Side-chain choices in a minibinder for a DUF4168 protein

A tyrosine stands among lysines and glutamates on one helix of the target, a DUF4168 domain-containing protein from Flavobacteriaceae. The starting design, a 74-residue minibinder, approached its ring with two helices and the loop between them.

Target sequence: MKTFYLSLICCFTLVSSTYSQAREEKAKKKYEAEMDRKQDEYISDFLATIEVDDFQKEIITQSMKSYFEEFKNINMLQVRDVQRQELIQNLDNTHFVDLKAMVSEDTMSKIMDALKGKWKKETNREKKKRLKKEKKKNKN

Starting binder: SNEKEEIAMIIIIILQIIYLILLYIKEKILAELAKNDAPPIMGPPPEVQAMLNEIDEINEEIEKLQEETAKTLN

The two are predicted to dock like this:
């Protein structure tokens, strides 16, 4: 009798674990999908500001995505901040060797700035300010 | 059916209480993860990565408890 009730309790906890795992996978997939969407949008917006052909844009896109994936993998490591920064520095030094051979030094510098968060999409307010400045400059 | 059976049942009850506590902690962490905005461009911040790691550790402990419970039931 007591063993029967205990078995029912264990079955209930097993079912609860399966439900928890399903919720966990859903939450992780949602988080990762939103991260991927934001990355794609950022890369697309950035590439629209540089003068490269469609073939180069695809190569740069894949290289930037690969960099973000490797950066994520480094952050997943349970290591001290000093070691993490060394791994990131090694990534920065080695990841773009092939890409550096395919694009100009100026283009590569812009790509690195974008990867480090130094590039931001121009806001509507900043766009209006720039257009006013351009009109003033062209007025002779 | 003696004192050894009663001791085994007490052990199983303790294991189930620990298991429920671990599930509760996991559900609280999942709720906190769901409240986080989409990650920055450079991937999950260290705080969010720590939450993901803690969930993995809890899952491992839950698996160990399930094995112990199965052995005790035999």
């Amino acid at each position: 009798m007591k063993t029967f009730y205990l078995s029912l309790i264990c079955c209930f906890t097993l079912v609860s674990s399966t439900y928890s795992q399903a919720r966990e996978e859903k939450a992780k997939k949602k988080y990762e999908a939103e991260m991927d969407r934001k990355q794609d949008e950022y890369i697309s917006d950035f590439l629209a500001t540089i003068e490269v052909d469609d073939f180069q844009k695809e190569i740069i896109t894949q290289s930037m995505k690969s960099y973000f994936e490797e950066f994520k993998n480094i952050n997943m490591l349970q290591v001290r901040d000093v070691q993490r920064q060394e791994l990131i520095q090694n990534l920065d030094n080695t990841h773009f060797v092939d890409l550096k051979a395919m694009v100009s030094e100026d283009t590569m510098s812009k790509i690195m700035d974008a990867l480090k968060g130094k590039w931001k999409k121009e806001t509507n307010r900043e766009k209006k300010k720039r257009l006013k400045k351009e009109k003033k400059k062209n007025k002779n | 059916s003696n004192e050894k059976e009663e001791i085994a049942m007490i052990i199983i009850i303790i294991l189930q209480i620990i298991y429920l506590i671990l599930l509760y902690i996991k559900e609280k962490i999942l709720a906190e993860l769901a409240k986080n905005d989409a990650p920055p461009i450079m991937g999950p911040p260290p705080e969010v990565q720590a939450m993901l790691n803690e969930i993995d550790e809890i899952n491992e402990e839950i698996e160990k408890l399930q094995e112990e419970t199965a052995k005790t039931l035999n």

The binder's first helix ran along the target from K2 to that tyrosine, Y31. Its loop reached target Y42, F68 and F71, and its second helix returned past target K28 and E24. All structures and binding effects described here came from computation rather than measurement. Below, target residues are labelled as such, and all others belong to the binder.

Candidate 1. K26E/L33I/I41V was predicted to be a setback relative to the start. No reliable bound structure emerged. K26 had formed a salt bridge with target E24, so reversing its charge may have introduced repulsion. The other substitutions reshaped side chains lying against target Y31, Y42 and F68, and could share the blame.

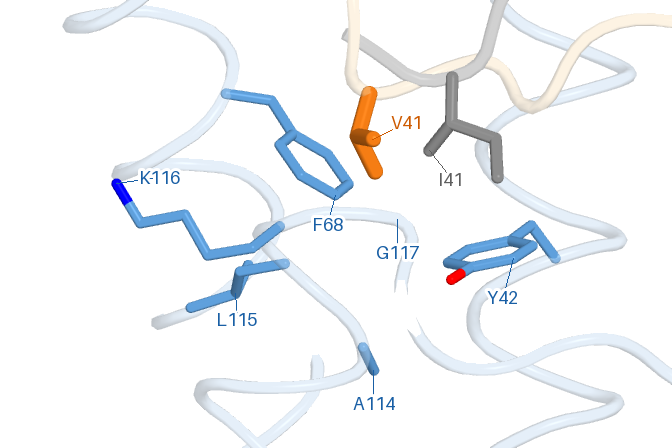
I41V near target Y42 and F68, with the old side chain gray, the new one orange and target residues blue. Only one of the repeated predictions is pictured each time, with dashes for its possible hydrogen bonds; the text counts only contacts that most of the models share.

Candidate 2. A34D gave what was expected to be a better binder, and it became the best design so far. Alanine, late in the first helix, had made no lasting contact, whereas aspartate formed a salt bridge with target R23. This charge pairing probably explained the gain, although contacts also changed farther along the helix.

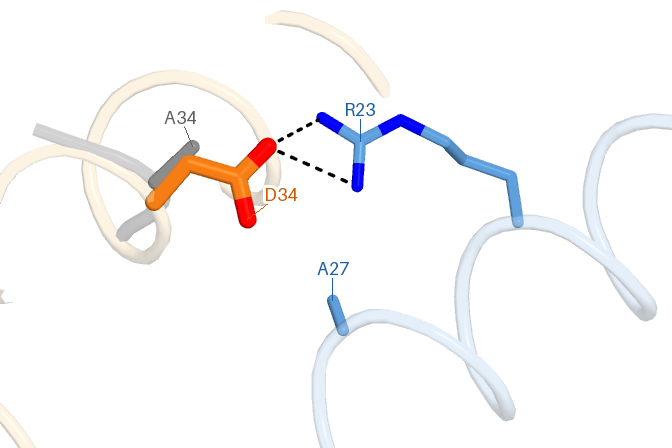
A34D beside target R23 and A27.

Candidate 3. With L30I/I41R/P44D, predicted affinity fell, and the substitutions were dropped. Positions 30 and 41 kept their partners, with arginine also reaching target G117. In the loop, aspartate lost the contacts P44 had made with target Y31 and M35. Removing that nonpolar ring was a plausible cause, though it was not tested alone.

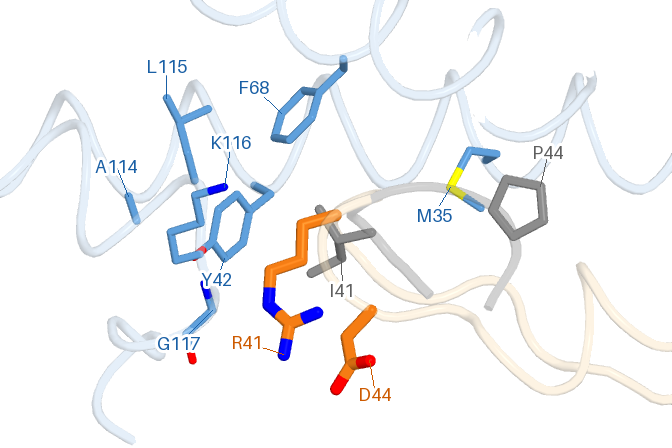
I41R and P44D with target M35, Y42 and F68.

Candidate 4. The prediction for L30Q/A31W/L73Y was much worse binding, and the variant could not be placed with confidence. L30 had rested against target R23 and E24, A31 had grazed target R23, and L73 had no regular partner. Lost nonpolar contact or crowding by tryptophan could have disturbed the first helix.

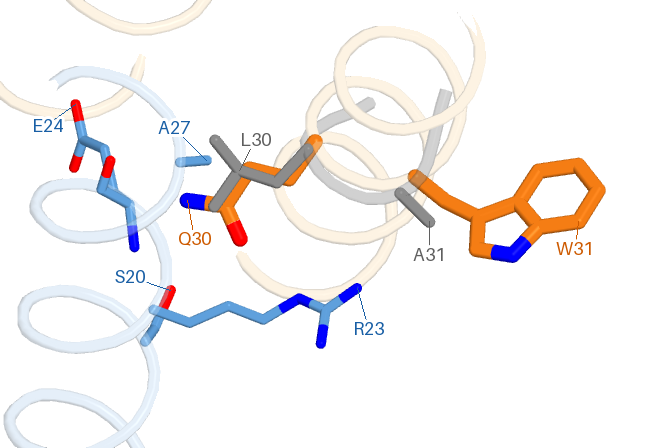
L30Q and A31W near target S20, R23, E24 and A27.

Candidate 5. The M9I/A38P/M42G variant was modelled to bind less tightly than the best design so far. Proline lost a faint contact with target K38, and glycine gave up most of methionine's contact with target F68 and F71. The binder shifted, moving position 9 from target K2 to target L6 and I9 and breaking the hydrogen bond from Q16 to target T13.

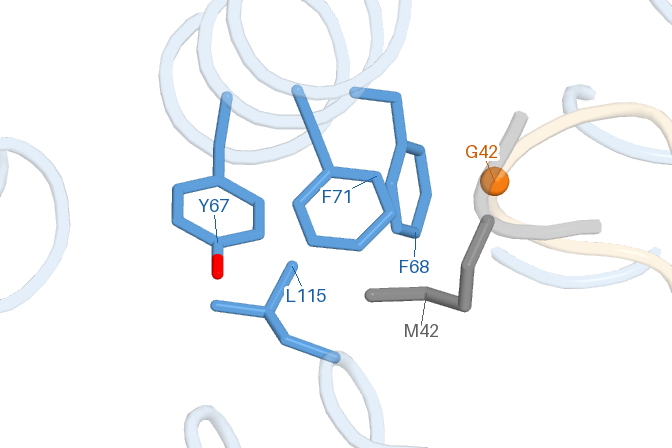
M42G beside target F68 and F71.

Candidate 6. M9I/A31Q/M42G was a predicted improvement, and all three substitutions were carried forward. I9 still met target K2, Q31 only brushed target R23, and G42 kept just a trace of contact with target F71, so the contacts did not explain the gain. Since candidate 5 shared two of these substitutions, the difference lay in omitting A38P, adding A31Q, or both.

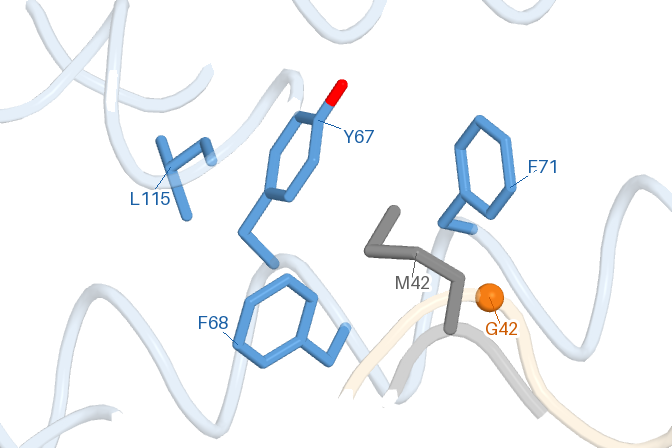
M42G with target Y67, F68, F71 and L115.

Candidate 7. L30Y/D34A/I41P was computed to be roughly neutral and was not kept. Alanine gave up the salt bridge to target R23 and met target Y31. As the binder shifted, position 30 moved to target A27, K28 and Y31, while P41 left target Y42 but stayed against target F68. The new contacts may have offset those lost.

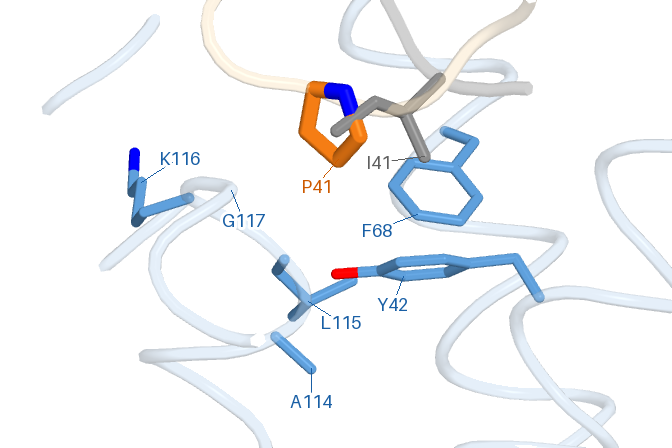
I41P near target Y42, F68, L115 and K116.

Candidate 8. With Q16N/L20F/L30P, predicted affinity fell sharply, and no dependable complex was obtained. Q16 had hydrogen-bonded to target T13, and L20 had touched target F12. Proline at position 30 could have distorted the first helix, because it cannot donate a backbone hydrogen bond, but the shorter asparagine and larger phenylalanine may also have contributed.

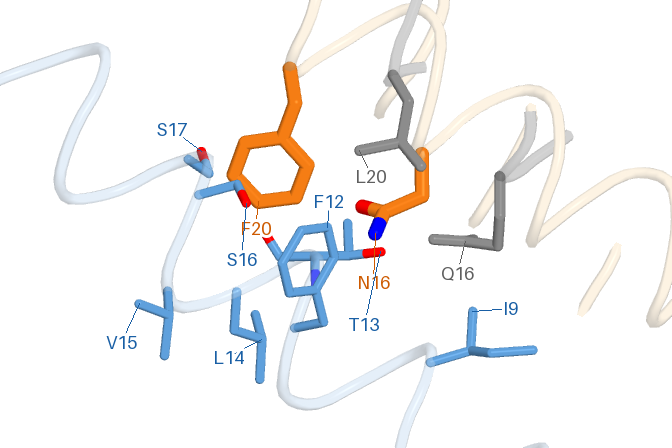
Q16N and L20F, overlaid on the earlier design's pose, near target I9, F12 and T13.

Candidate 9. For G43K/I55H/D56Q, the expectation was far weaker binding, with the binder's placement uncertain. On the second helix, I55 had lain against target E24, and D56 had paired with target K28 despite sitting near that glutamate. Glutamine removed attraction and repulsion together. Replacing G43, which skimmed target M35, may also have restricted the loop.

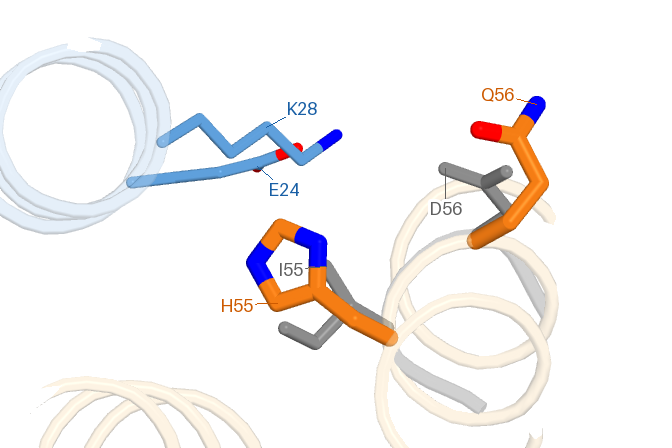
D56Q and I55H, overlaid on the earlier design's pose, beside target E24 and K28.

Candidate 10. The K26N/A38L/P40W complex was predicted to be much weaker than that of the best design so far, and its geometry was unresolved. Neutral asparagine could not replace the salt bridge from K26 to target E24. In the loop, A38 had nestled against target Y31, E34 and M35, and P40 against target K38 and Y42, where larger side chains may not have fitted.

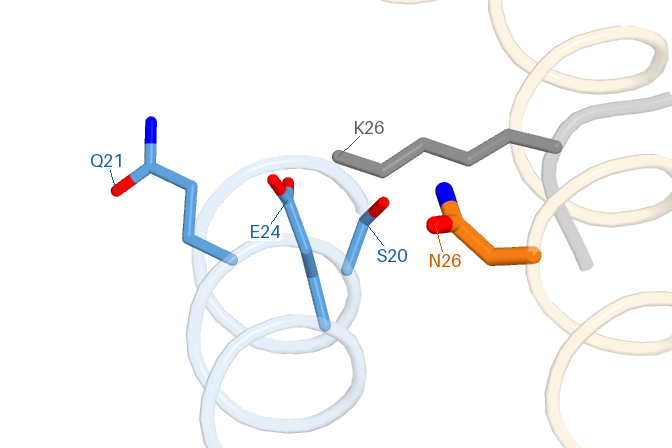
K26N, overlaid on the earlier design's pose, near target S20, Q21 and E24.

Candidate 11. N36A/G42M/L52Y was computed to be an improvement and became the best design so far. A36 settled against target Y31, and the restored M42 reached target F71 and K116. On the second helix, Y52 kept leucine's contact with target K28 while adding target M76 and a hydrogen bond to target E32. Tyrosine offers both a broad ring and a polar tip to such a mixed surface, but any of the three substitutions could have helped.

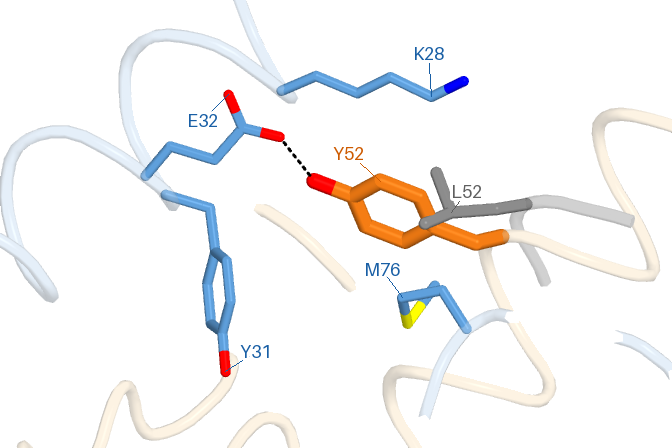
L52Y among target K28, Y31, E32 and M76.

Candidate 12. E5N/A36L/L73M gave a much poorer predicted binder. Position 5 remained without a stable partner, and position 73 still only grazed target C10. Leucine at position 36 made less contact with target Y31 than alanine had, and the loop lost backbone hydrogen bonds to target Y31 and Q39. The added bulk may have unseated the loop.

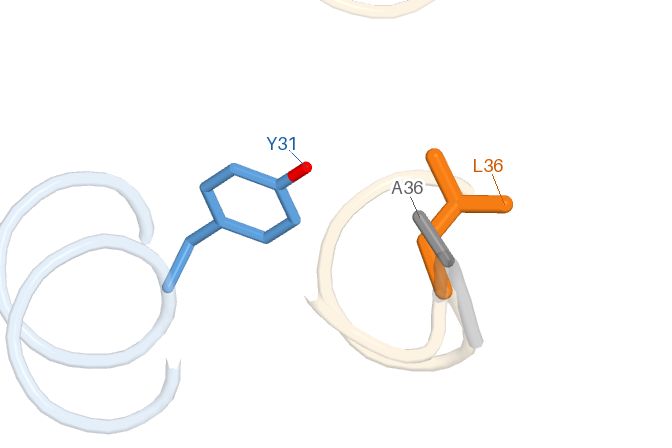
A36L beside target Y31.

Candidate 13. With L33K alone, computed affinity dropped steeply, leaving no trustworthy bound structure. Leucine had fitted against target A27, K28 and Y31 near the end of the first helix. Lysine presumably brought a charge into a site suited to hydrocarbon, close to the like charge of target K28.

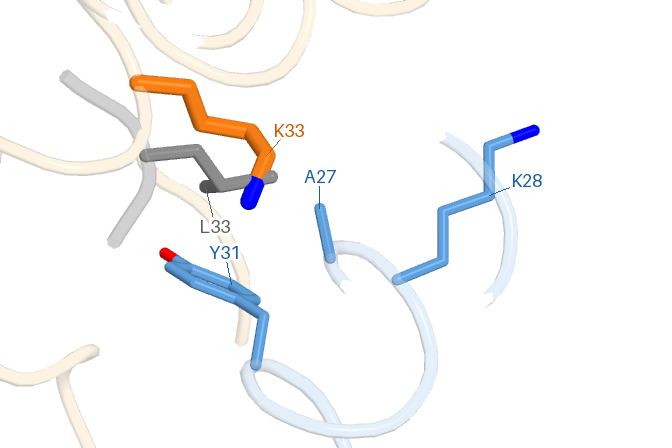
L33K among target A27, K28 and Y31.

Candidate 14. The prediction for Y19I was essentially no change, so tyrosine stayed. Isoleucine preserved the contact with target T13 but lost the hydrogen bonds to the backbone of target T13 and S17. Either those bonds contributed little, or new contacts from nearby Q16 and L23 compensated.

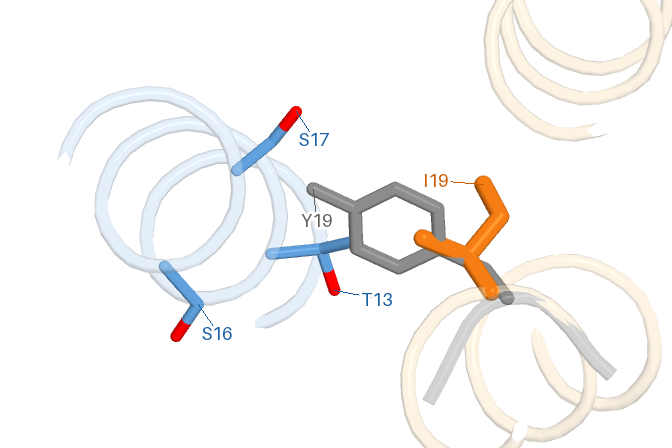
Y19I near target T13, S16 and S17.

Candidate 15. The I12V variant was expected to bind about as tightly as the best design so far and was not adopted. Valine, one carbon smaller, nearly lost touch with target L6. Close contact at this early position in the first helix apparently mattered little.

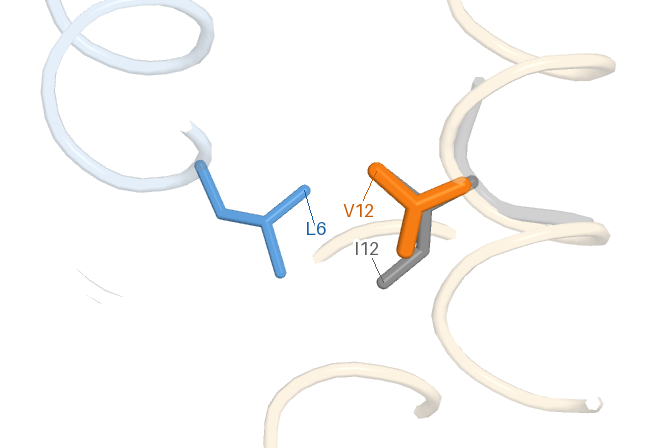
I12V beside target L6.

Candidate 16. A38M was a predicted setback. Methionine kept contact with target Y31 and E34 but exchanged target M35 for target K38. Elsewhere in the loop, D37 lost its salt bridge to target K38, and P40 and P44 lost contacts too. The longer side chain seemed to be accommodated at its neighbors' expense.

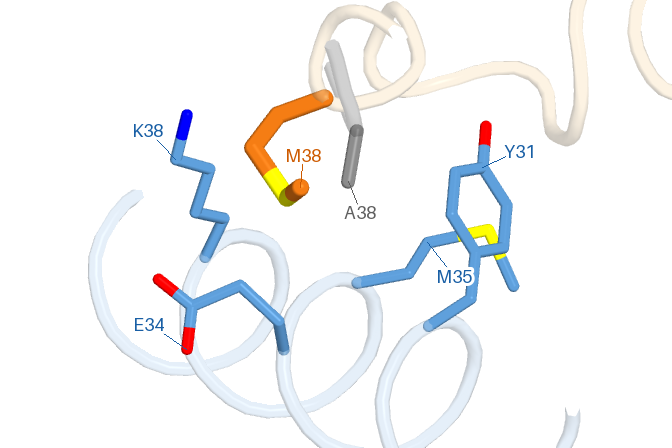
A38M among target Y31, E34, M35 and K38.

Candidate 17. L23G/E27D/Q49K was modelled as a neutral change and was not kept. Glycine lost contact with target S16, and the shorter aspartate lost the salt bridge to target R23. K49, on the second helix, stayed against target M76 and hydrogen-bonded to the backbone of target N75, but approached the positive target R84. Gains and losses may have cancelled.

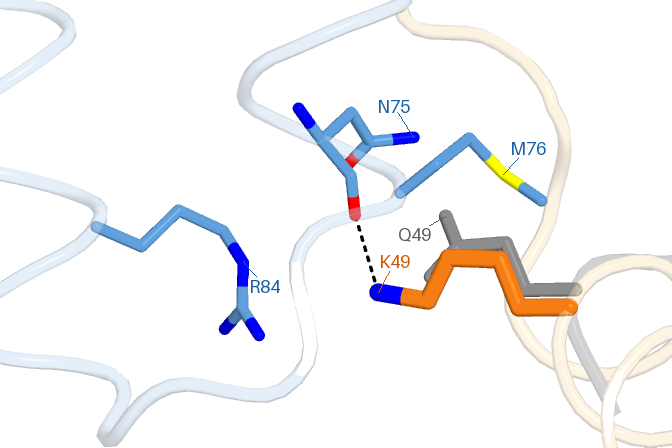
Q49K near target N75, M76 and R84.

Candidate 18. With E6K/Q16E/Y52L, expected affinity declined. Position 6 lost a marginal contact with target K2, and E16 kept the hydrogen bond to target T13 but left target I9. Leucine at position 52 retained only target K28, losing target M76 and E32. This was consistent with a useful role for Y52, without isolating it.

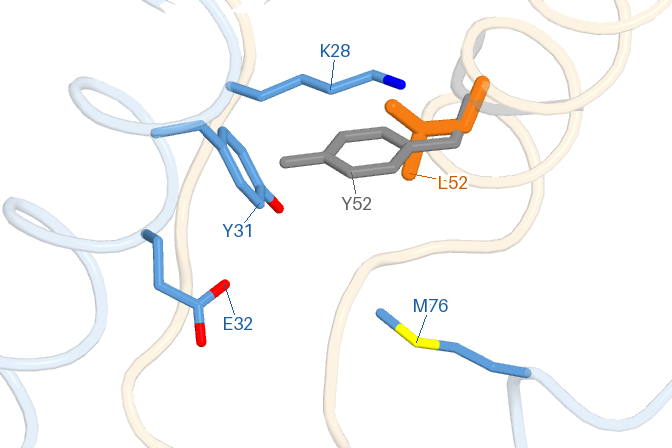
Y52L among target K28, Y31, E32 and M76.

Candidate 19. For E6K/A38Q/M42Q, the prediction was weaker binding. K6 again lost touch with target K2, and Q38 kept alanine's partners. Q42 only skimmed target F71 and N75, whereas methionine had lain against target F71 and K116. A polar amide may have suited that aromatic surface poorly, though the other substitutions could also have been costly.

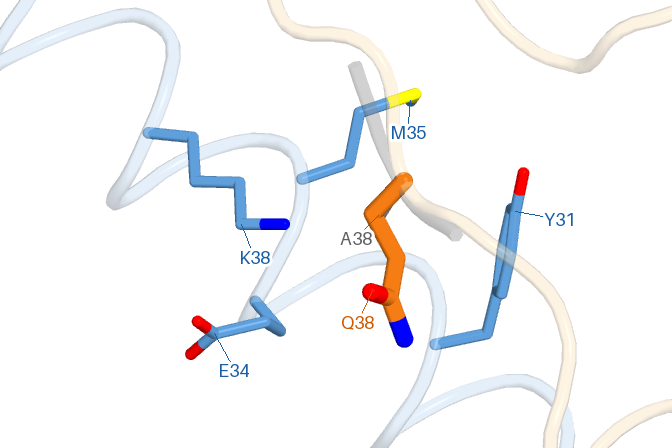
A38Q among target Y31, E34, M35 and K38.

The best design overall was candidate 11, which differed from the start by M9I/A31Q/A34D/N36A/L52Y. It was predicted to bind far better than the start, and its interface was modelled with confidence.

Final binder: SNEKEEIAIIIIIILQIIYLILLYIKEKILQELDKADAPPIMGPPPEVQAMYNEIDEINEEIEKLQEETAKTLN

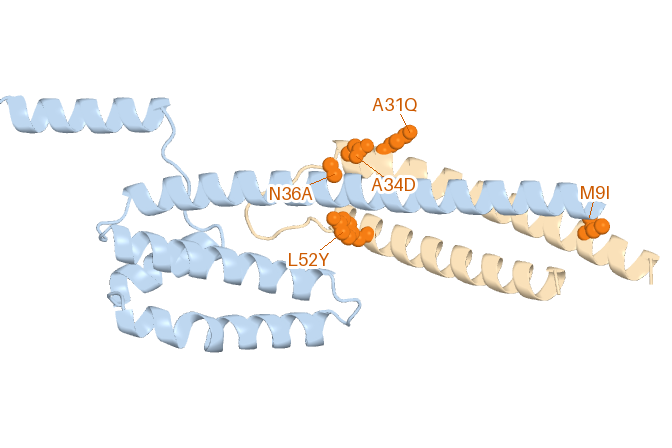
The final complex, with the target pale blue, the binder pale orange and side chains that differ from the start as orange spheres.

On the first helix, the predictions favored a nonpolar residue flanked by charges complementary to the target. The clearest evidence, from single substitutions, supported leucine at position 33 against target A27, K28 and Y31, and aspartate at position 34 opposite target R23. Lysine at position 26, facing target E24, was supported only by combined substitutions. Earlier in the helix, positions 12 and 19 tolerated smaller nonpolar side chains.

In the loop, the predictions favored alanine at positions 36 and 38, close against target Y31. P40, I41, M42 and P44 supplied nonpolar contact with the target's aromatic residues, although glycine at position 42 also appeared in an improved candidate. On the second helix, the favored design used tyrosine at position 52 to span target K28, E32 and M76. The substitutions most clearly disfavored were lysine at position 33 and added bulk at position 38. Less direct evidence argued against a large residue at position 36, an acid at position 44 and proline within the first helix.